# Side-chain changes in a nanobody designed against a Streptomyces recombinase-domain protein

The starting design is a 121-residue nanobody modelled against a helix and neighbouring strand of its target, a resolvase/invertase-type recombinase catalytic domain-containing protein from Streptomyces. All structures and outcomes here are computed predictions, with no binding measured.

Target sequence, possibly a single domain: MTTYGYARTDSAQVDDQAATLYAAGCEVVFSDFRISADDPGPGWRELVDAVGPGDTVRVVDWSRLTRSAEAARFIRSSLEDLGAHVEVLE

Starting design: QVQLQESGGGLVQPGGSLRLSCAASGFTVSDSFMSWVRQAPGEGREWVSFISPGEGNTYYADSVKGRFTIARDNVKNTLYLLMDSLKSDDTAVYYCAKEGVVGYIRRVNYWGQGTQVTVSS

Backbone model:
């Protein structure tokens, strides 16, 4: 059972999100930076490949992952179908 | 080979101060994200602070912000945690930690043995 964090920004770094995710108990942080809002990015893809049953995924803010509420719900449902617990910190 | 050795822990009264040290070998402290993590009895590990490579930007958990300071001495290749205004809730084993970054993944991949800090009257 592992707690993963995901950080995403269009800026050059994700350090304050990483700090927030570490403070929330994440053990491993996957990140995408300098990336458009519509592209899931290689950090997200590596996270999905790592997630298994009983794992927890924490995200600072769904709007940093996608601007579509429909897409956010689909992504959350897809992770939960893999047996993960999904939490949004903000 | 990466090695981290913490020291400077001890018994201190509430409101007191301590400076923890972490001697590093096998890598340059200023080239890595360096962290302090603590573990109270019967609890999981709690992240305390990290300092970024290069410029040395610092980040703190809300529980310690304003009371603790992370710093490094690049000549001695040593990481510090300066702890002021200590409270009983700060009682824990404090670990120095080095992050590894592989592609888009960040994780702590090296830990020291820890140093005990006990805050009691």
């Amino acid at each position: 059972m592992t707690t993963y964090g995901y950080a995403r920004t269009d800026s050059a770094q994700v350090d304050d999100q990483a700090a927030t995710l570490y403070a929330a108990g994440c053990e491993v942080v996957f990140s995408d930076f300098r990336i458009s809002a519509d592209d899931p990015g290689p950090g997200w893809r590596e996270l999905v490949d790592a997630v298994g049953p009983g794992d927890t995924v924490r995200v600072v803010d769904w709007s940093r992952l996608t601007r579509s509420a429909e897409a956010a719900r689909f992504i959350r449902s897809s992770l939960e179908d893999l047996g993960a617990h999904v939490e949004v910190l903000e | 080979q990466v090695q981290l050795q913490e020291s400077g822990g001890g018994l201190v009264q509430p409101g007191g101060s301590l400076r923890l040290s972490c001697a590093a070998s096998g890598f340059t402290v200023s080239d890595s994200f360096m962290s302090w993590v603590r573990q109270a009895p019967g609890e999981g590990r709690e992240w305390v602070s990290f300092i970024s490579p290069g410029e040395g930007n610092t980040y703190y958990a809300d529980s310690v912000k304003g009371r603790f300071t992370i710093a490094r001495d690049n000549v001695k290749n040593t990481l510090y945690l300066l702890m002021d205004s200590l409270k009983s809730d700060d009682t824990a084993v404090y670990y120095c930690a080095k992050e590894g970054v592989v592609g888009y993944i960040r994780r702590v991949n090296y830990w020291g043995q820890g140093t005990q800090v006990t805050v009691s009257s």

Numbering is sequential along each chain, without an antibody scheme. The binder's aromatic residues F33, W47, F50 and Y59 cover the target helix from D15 to A23. The binder's third complementarity-determining loop, CDR3, follows the target strand from V28 to S31 and also reaches the helix. Each trial alters the baseline, meaning the best design so far.

Trial 1. The changes are F to V at position 50 in CDR2 and E to I at position 99 in CDR3. F50 rests on target D15, A18, A19 and Y22, while E99 hydrogen-bonds to that tyrosine. Judged against the baseline, the variant's predicted hold is looser. No reliable placement emerges. Lost aromatic surface, a lost hydrogen bond or both could be responsible.

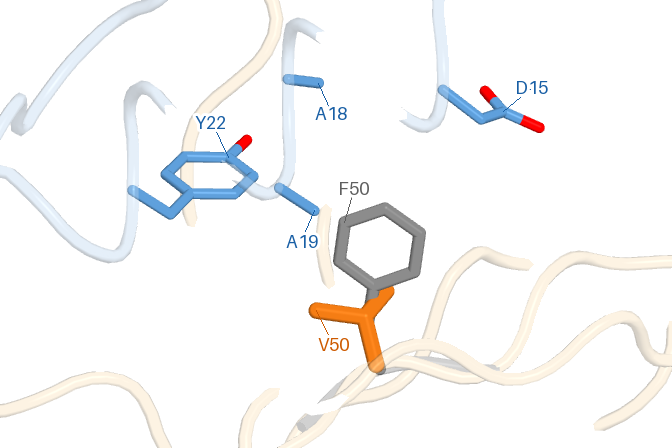
F to V at position 50, overlaid on the baseline pose, with the old side chain gray, the new one orange and target D15, A18, A19 and Y22 blue. Each close-up shows one of several predicted models, with close polar atoms joined by dashes; a bond that most other predictions lack is treated as absent in the text.

Trial 2. The change is R to K at position 106 in CDR3. R106 forms a salt bridge with target D15 and pairs its backbone with target V29. With this change, predicted binding goes down, and the binder's position is uncertain. Lysine keeps the positive charge, so arginine's reach or its flat, hydrogen-bonding tip probably matters.

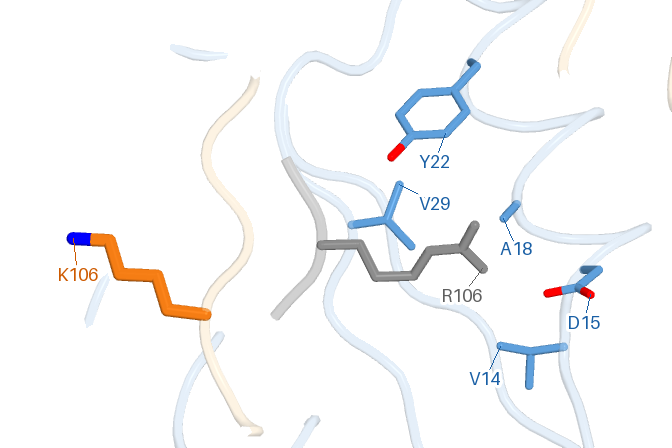
R to K at position 106, overlaid on the baseline pose near target D15, Y22 and V29.

Trial 3. CDR3 takes Y to H at position 104 and I to W at position 105. Y104 pairs its backbone with target S31 and touches P42 and G43, while I105 lies against target F30. In predicted binding, this is a step backward. The new contacts are unresolved, but tryptophan may crowd the strand, or histidine may cover too little.

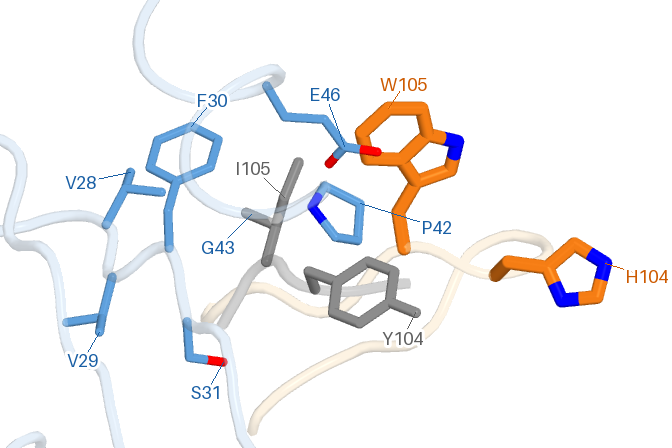
Y to H at position 104 and I to W at position 105, overlaid on the baseline pose near target F30, S31 and P42.

Trial 4. The changes are Y to V at position 104 and R to P at position 106, whose backbones pair with target S31 and V29 respectively. Should these be adopted, the target is expected to be held more weakly. No dependable pose results. Proline lacks both a backbone NH and a charge, and valine lacks a ring, so either could hurt.

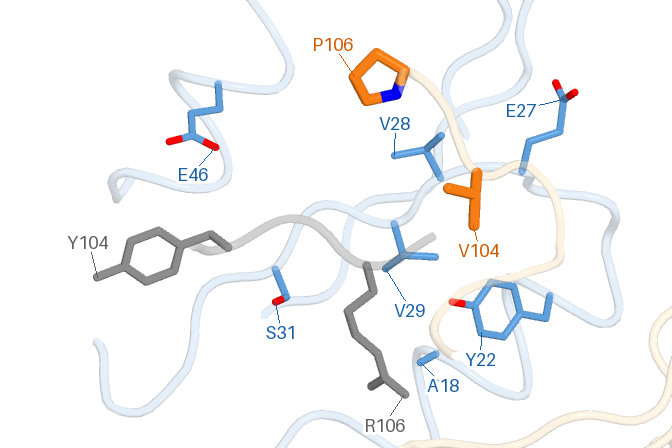
Y to V at position 104 and R to P at position 106, overlaid on the baseline pose near target Y22, V29 and S31.

Trial 5. The binder takes E to Y at position 99 and I to N at position 105, which contact target Y22 and F30 respectively. The pair is predicted to weaken binding, and the model cannot place it with confidence. Tyrosine may be too bulky, or polar asparagine may suit the F30 ring poorly.

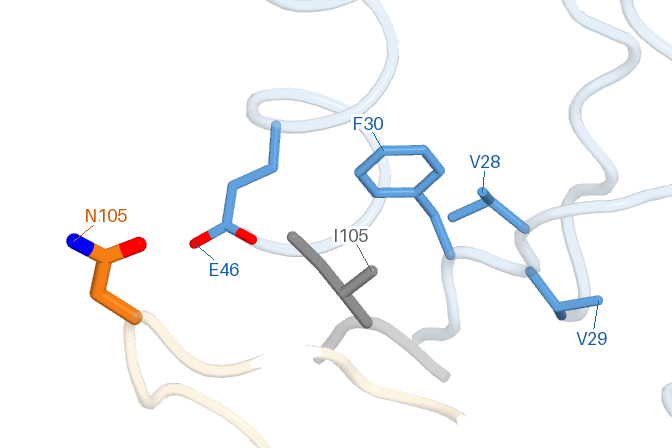
I to N at position 105, overlaid on the baseline pose near target V28, F30 and E46.

Trial 6. The change is R to G at position 107, a CDR3 residue leaning on target V28. Compared with the baseline, the modelled grip is looser, with no clear docking arrangement. Glycine removes the side chain that covers V28 and may also make this stretch too flexible.

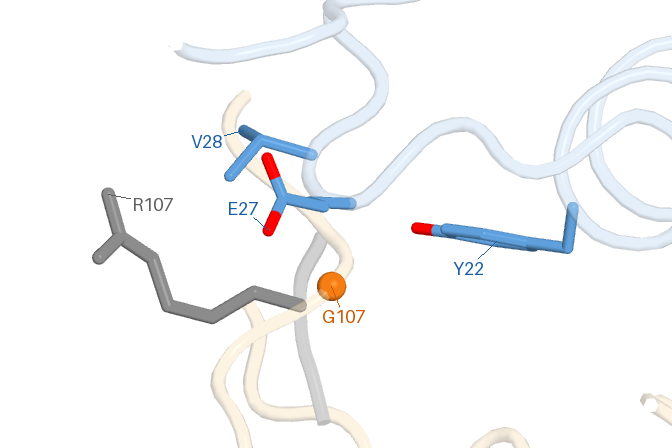
R to G at position 107, beside target Y22, E27 and V28.

Trial 7. The changes are F to M at position 50, on the target helix, and I to N at position 105, against target F30. If you make both, computed binding goes down. The geometry is unsettled. Both variants carrying N105 lose ground, but each has another change, and here the missing F50 ring could equally be the cause.

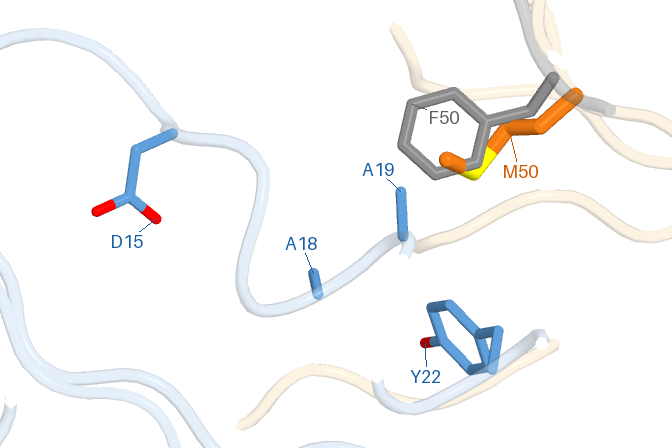
F to M at position 50, beside target D15, A18, A19 and Y22.

Trial 8. This trial combines F to L at position 50 with R to L at position 107, replacing residues that meet the target helix and target V28 respectively. For binding, the prediction is a step back from the baseline. Although no trustworthy pose shows why, hydrophobic character alone seems insufficient at one or both sites.

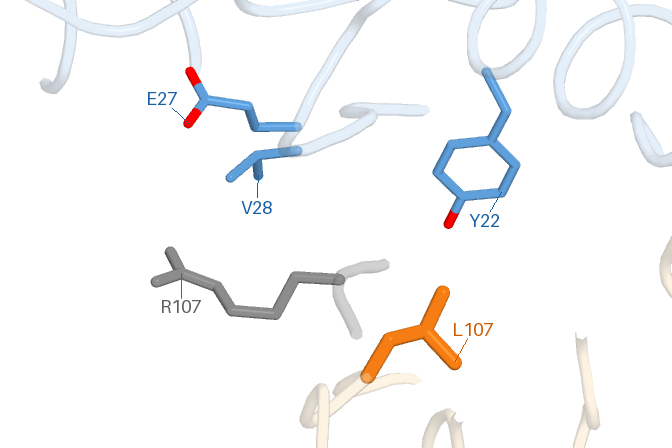
R to L at position 107, overlaid on the baseline pose near target Y22, E27 and V28.

Trial 9. The change is V to R at position 108, where CDR3 only grazes target E27. With it, the target is predicted to be held more weakly. The complex is too uncertain to show any salt bridge to E27. A long, charged side chain may simply fit this part of the loop badly.

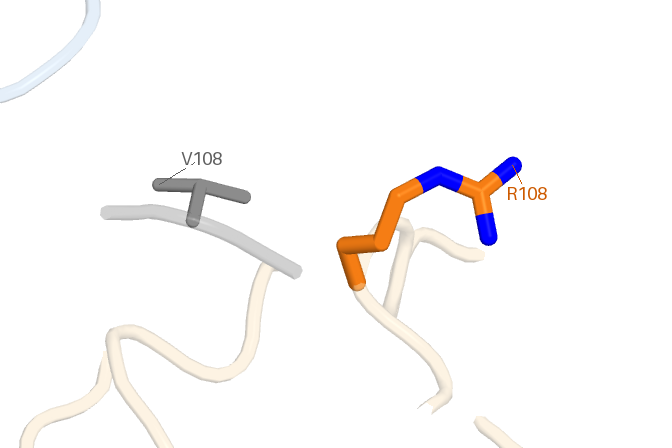
V to R at position 108, overlaid on the baseline pose, with no target residue near enough to draw.

Trial 10. The change is E to F at position 99, where glutamate both touches and hydrogen-bonds to target Y22. The calculation predicts weaker binding and offers no firm placement. Phenylalanine cannot keep that hydrogen bond, suggesting a need for a compact polar partner, which also fits the isoleucine and tyrosine variants.

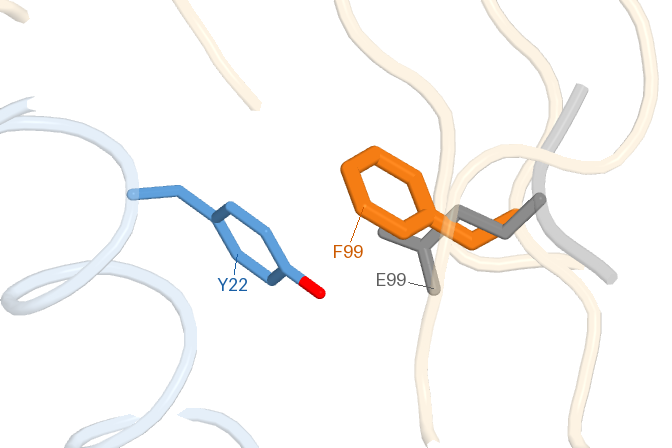
E to F at position 99, beside target Y22.

Trial 11. The change is Y to H at position 59, a CDR2 residue lying across target D15, D16 and A19. Against the baseline, the predicted hold is looser. Histidine's contacts cannot be assigned, but its smaller ring probably covers less of the helix.

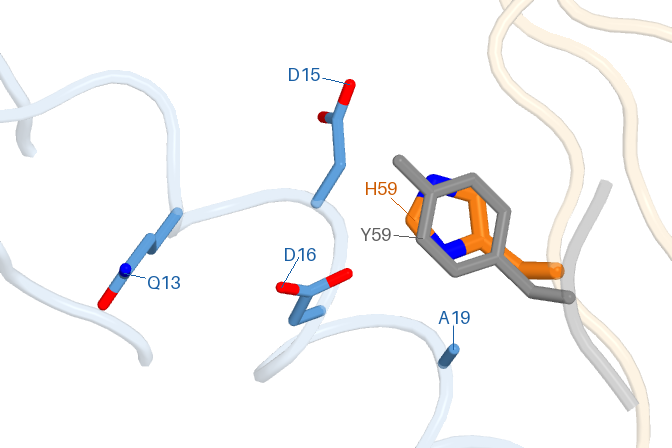
Y to H at position 59, beside target Q13, D15, D16 and A19.

Trial 12. The change is I to V at position 105, trimming a carbon from the side chain against target F30. If you make it, predicted binding goes up, and this variant becomes the baseline. Valine still meets F30, while the backbones of binder R106 and R107 gain hydrogen bonds to target Y22. A smaller side chain that remains hydrophobic and beta-branched may let the loop settle more snugly.

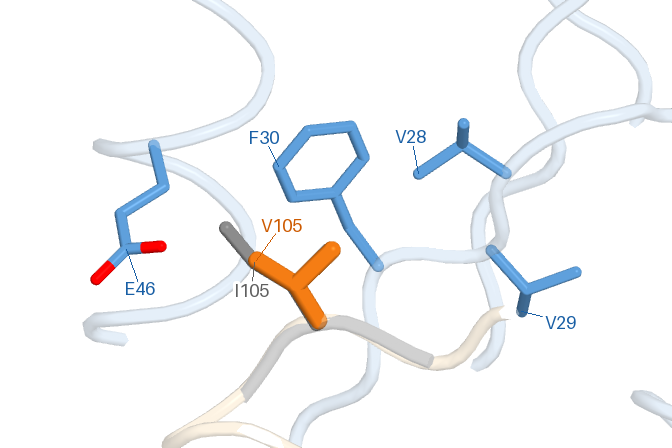
I to V at position 105, beside target V28, V29, F30 and E46.

Trial 13. With V105 carried forward, the changes are F to R at position 50 and R to L at position 106. F50 now rests on target A19 and Y22, and R106 engages target D15, Y22 and V29. In predicted binding, this is a large step backward, leaving no credible pose. Charge on a hydrophobic patch and loss of the D15 salt bridge are both plausible causes.

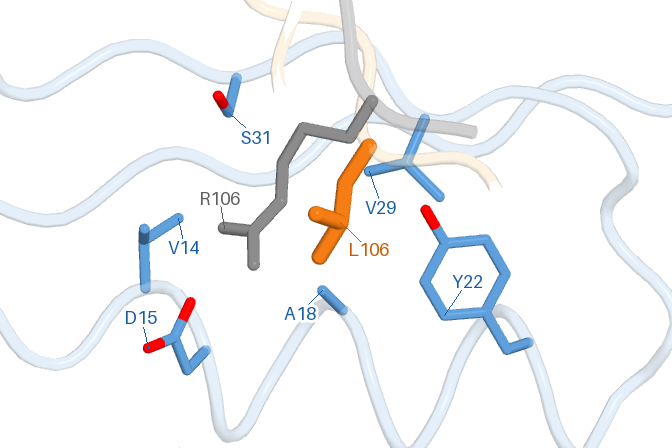
R to L at position 106, overlaid on the baseline pose near target D15, Y22 and V29.

Trial 14. The change is V to Q at position 108, which in this baseline sits against target Y22. Should it be adopted, the target is expected to be held far more weakly. Glutamine's contacts are unresolved. Taken with the arginine variant, this suggests a preference for something short and nonpolar.

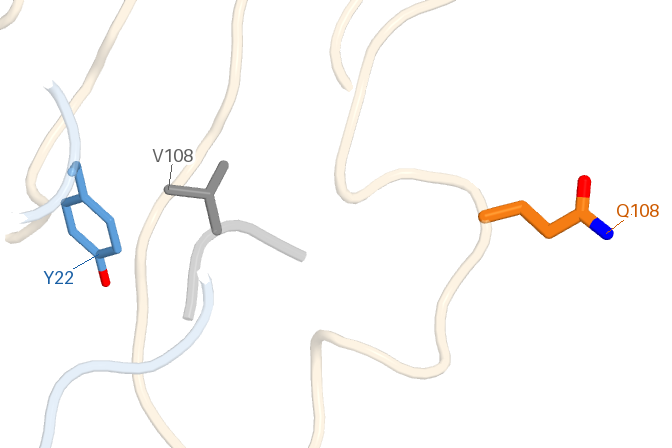
V to Q at position 108, overlaid on the baseline pose near target Y22.

Trial 15. The change is R to Y at position 106, where arginine bridges to target D15 and bonds through its backbone to target Y22 and V29. It is predicted to weaken binding greatly, with no convincing placement. Tyrosine offers bulk without positive charge. Alongside the lysine result, this implies that arginine's charge and shape may both count.

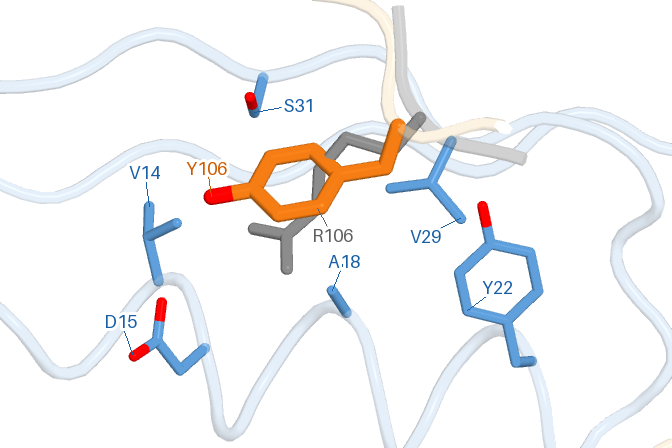
R to Y at position 106, beside target D15, A18, Y22 and V29.

Trial 16. The changes are V to G at position 101 and V to S at position 102, CDR3 sites with no consistent target contact. Judged against the baseline, the predicted hold is far firmer, and both are kept. Neither new residue steadily touches the target. Nearby, binder G103 gains a backbone hydrogen bond to target S31, and binder V105 reaches target E46. Packing is lost between binder S52 and target D15, and between binder Y104 and target G43. Replacing stiff valines may let the loop turn more easily, though neither change can be credited alone.

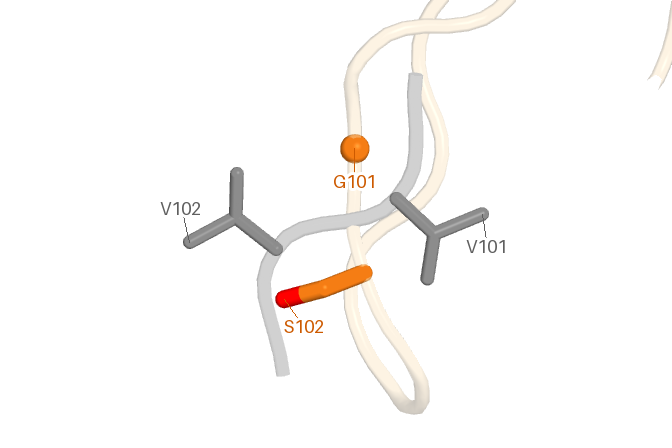
V to G at position 101 and V to S at position 102, with no target residue near enough to draw.

The best design overall carries G101, S102 and V105. It is predicted to bind far better than the start, with moderate confidence in the modelled interface.

Final design: QVQLQESGGGLVQPGGSLRLSCAASGFTVSDSFMSWVRQAPGEGREWVSFISPGEGNTYYADSVKGRFTIARDNVKNTLYLLMDSLKSDDTAVYYCAKEGGSGYVRRVNYWGQGTQVTVSS

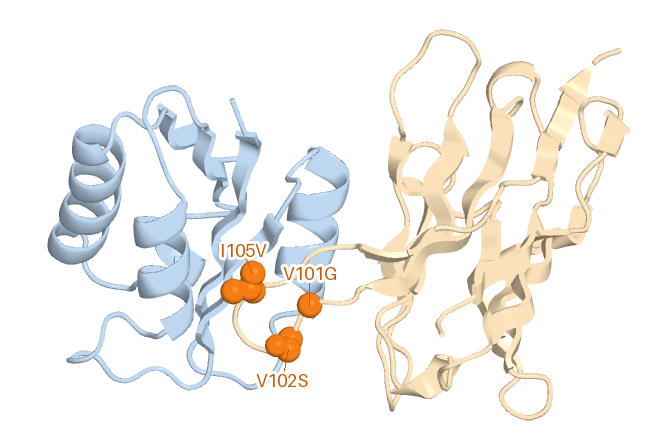
The final complex, with the target pale blue, the binder pale orange and side chains that differ from the start as orange spheres.

On the target helix, the predictions favor aromatic cover around D15, A19 and Y22. Tyrosine is preferred to histidine at binder position 59, and phenylalanine looks suitable at 50, although that site is only varied alongside others. Binder F33, W47 and S52 also contact the helix but are untested. Target D15 is best served by arginine at binder position 106, and target Y22 by glutamate at 99 and valine at 108.

Along the target strand, the predictions favor backbone pairing from binder Y104 and R106, with R107 covering target V28 and a small hydrophobic residue at 105 against target F30. Just before that stretch, glycine and serine together at 101 and 102 fare better than valines. The predictions argue against replacing R106, even with lysine, stripping the side chain from 107, putting a hydrophobic ring at 99, or placing a long polar residue at 108.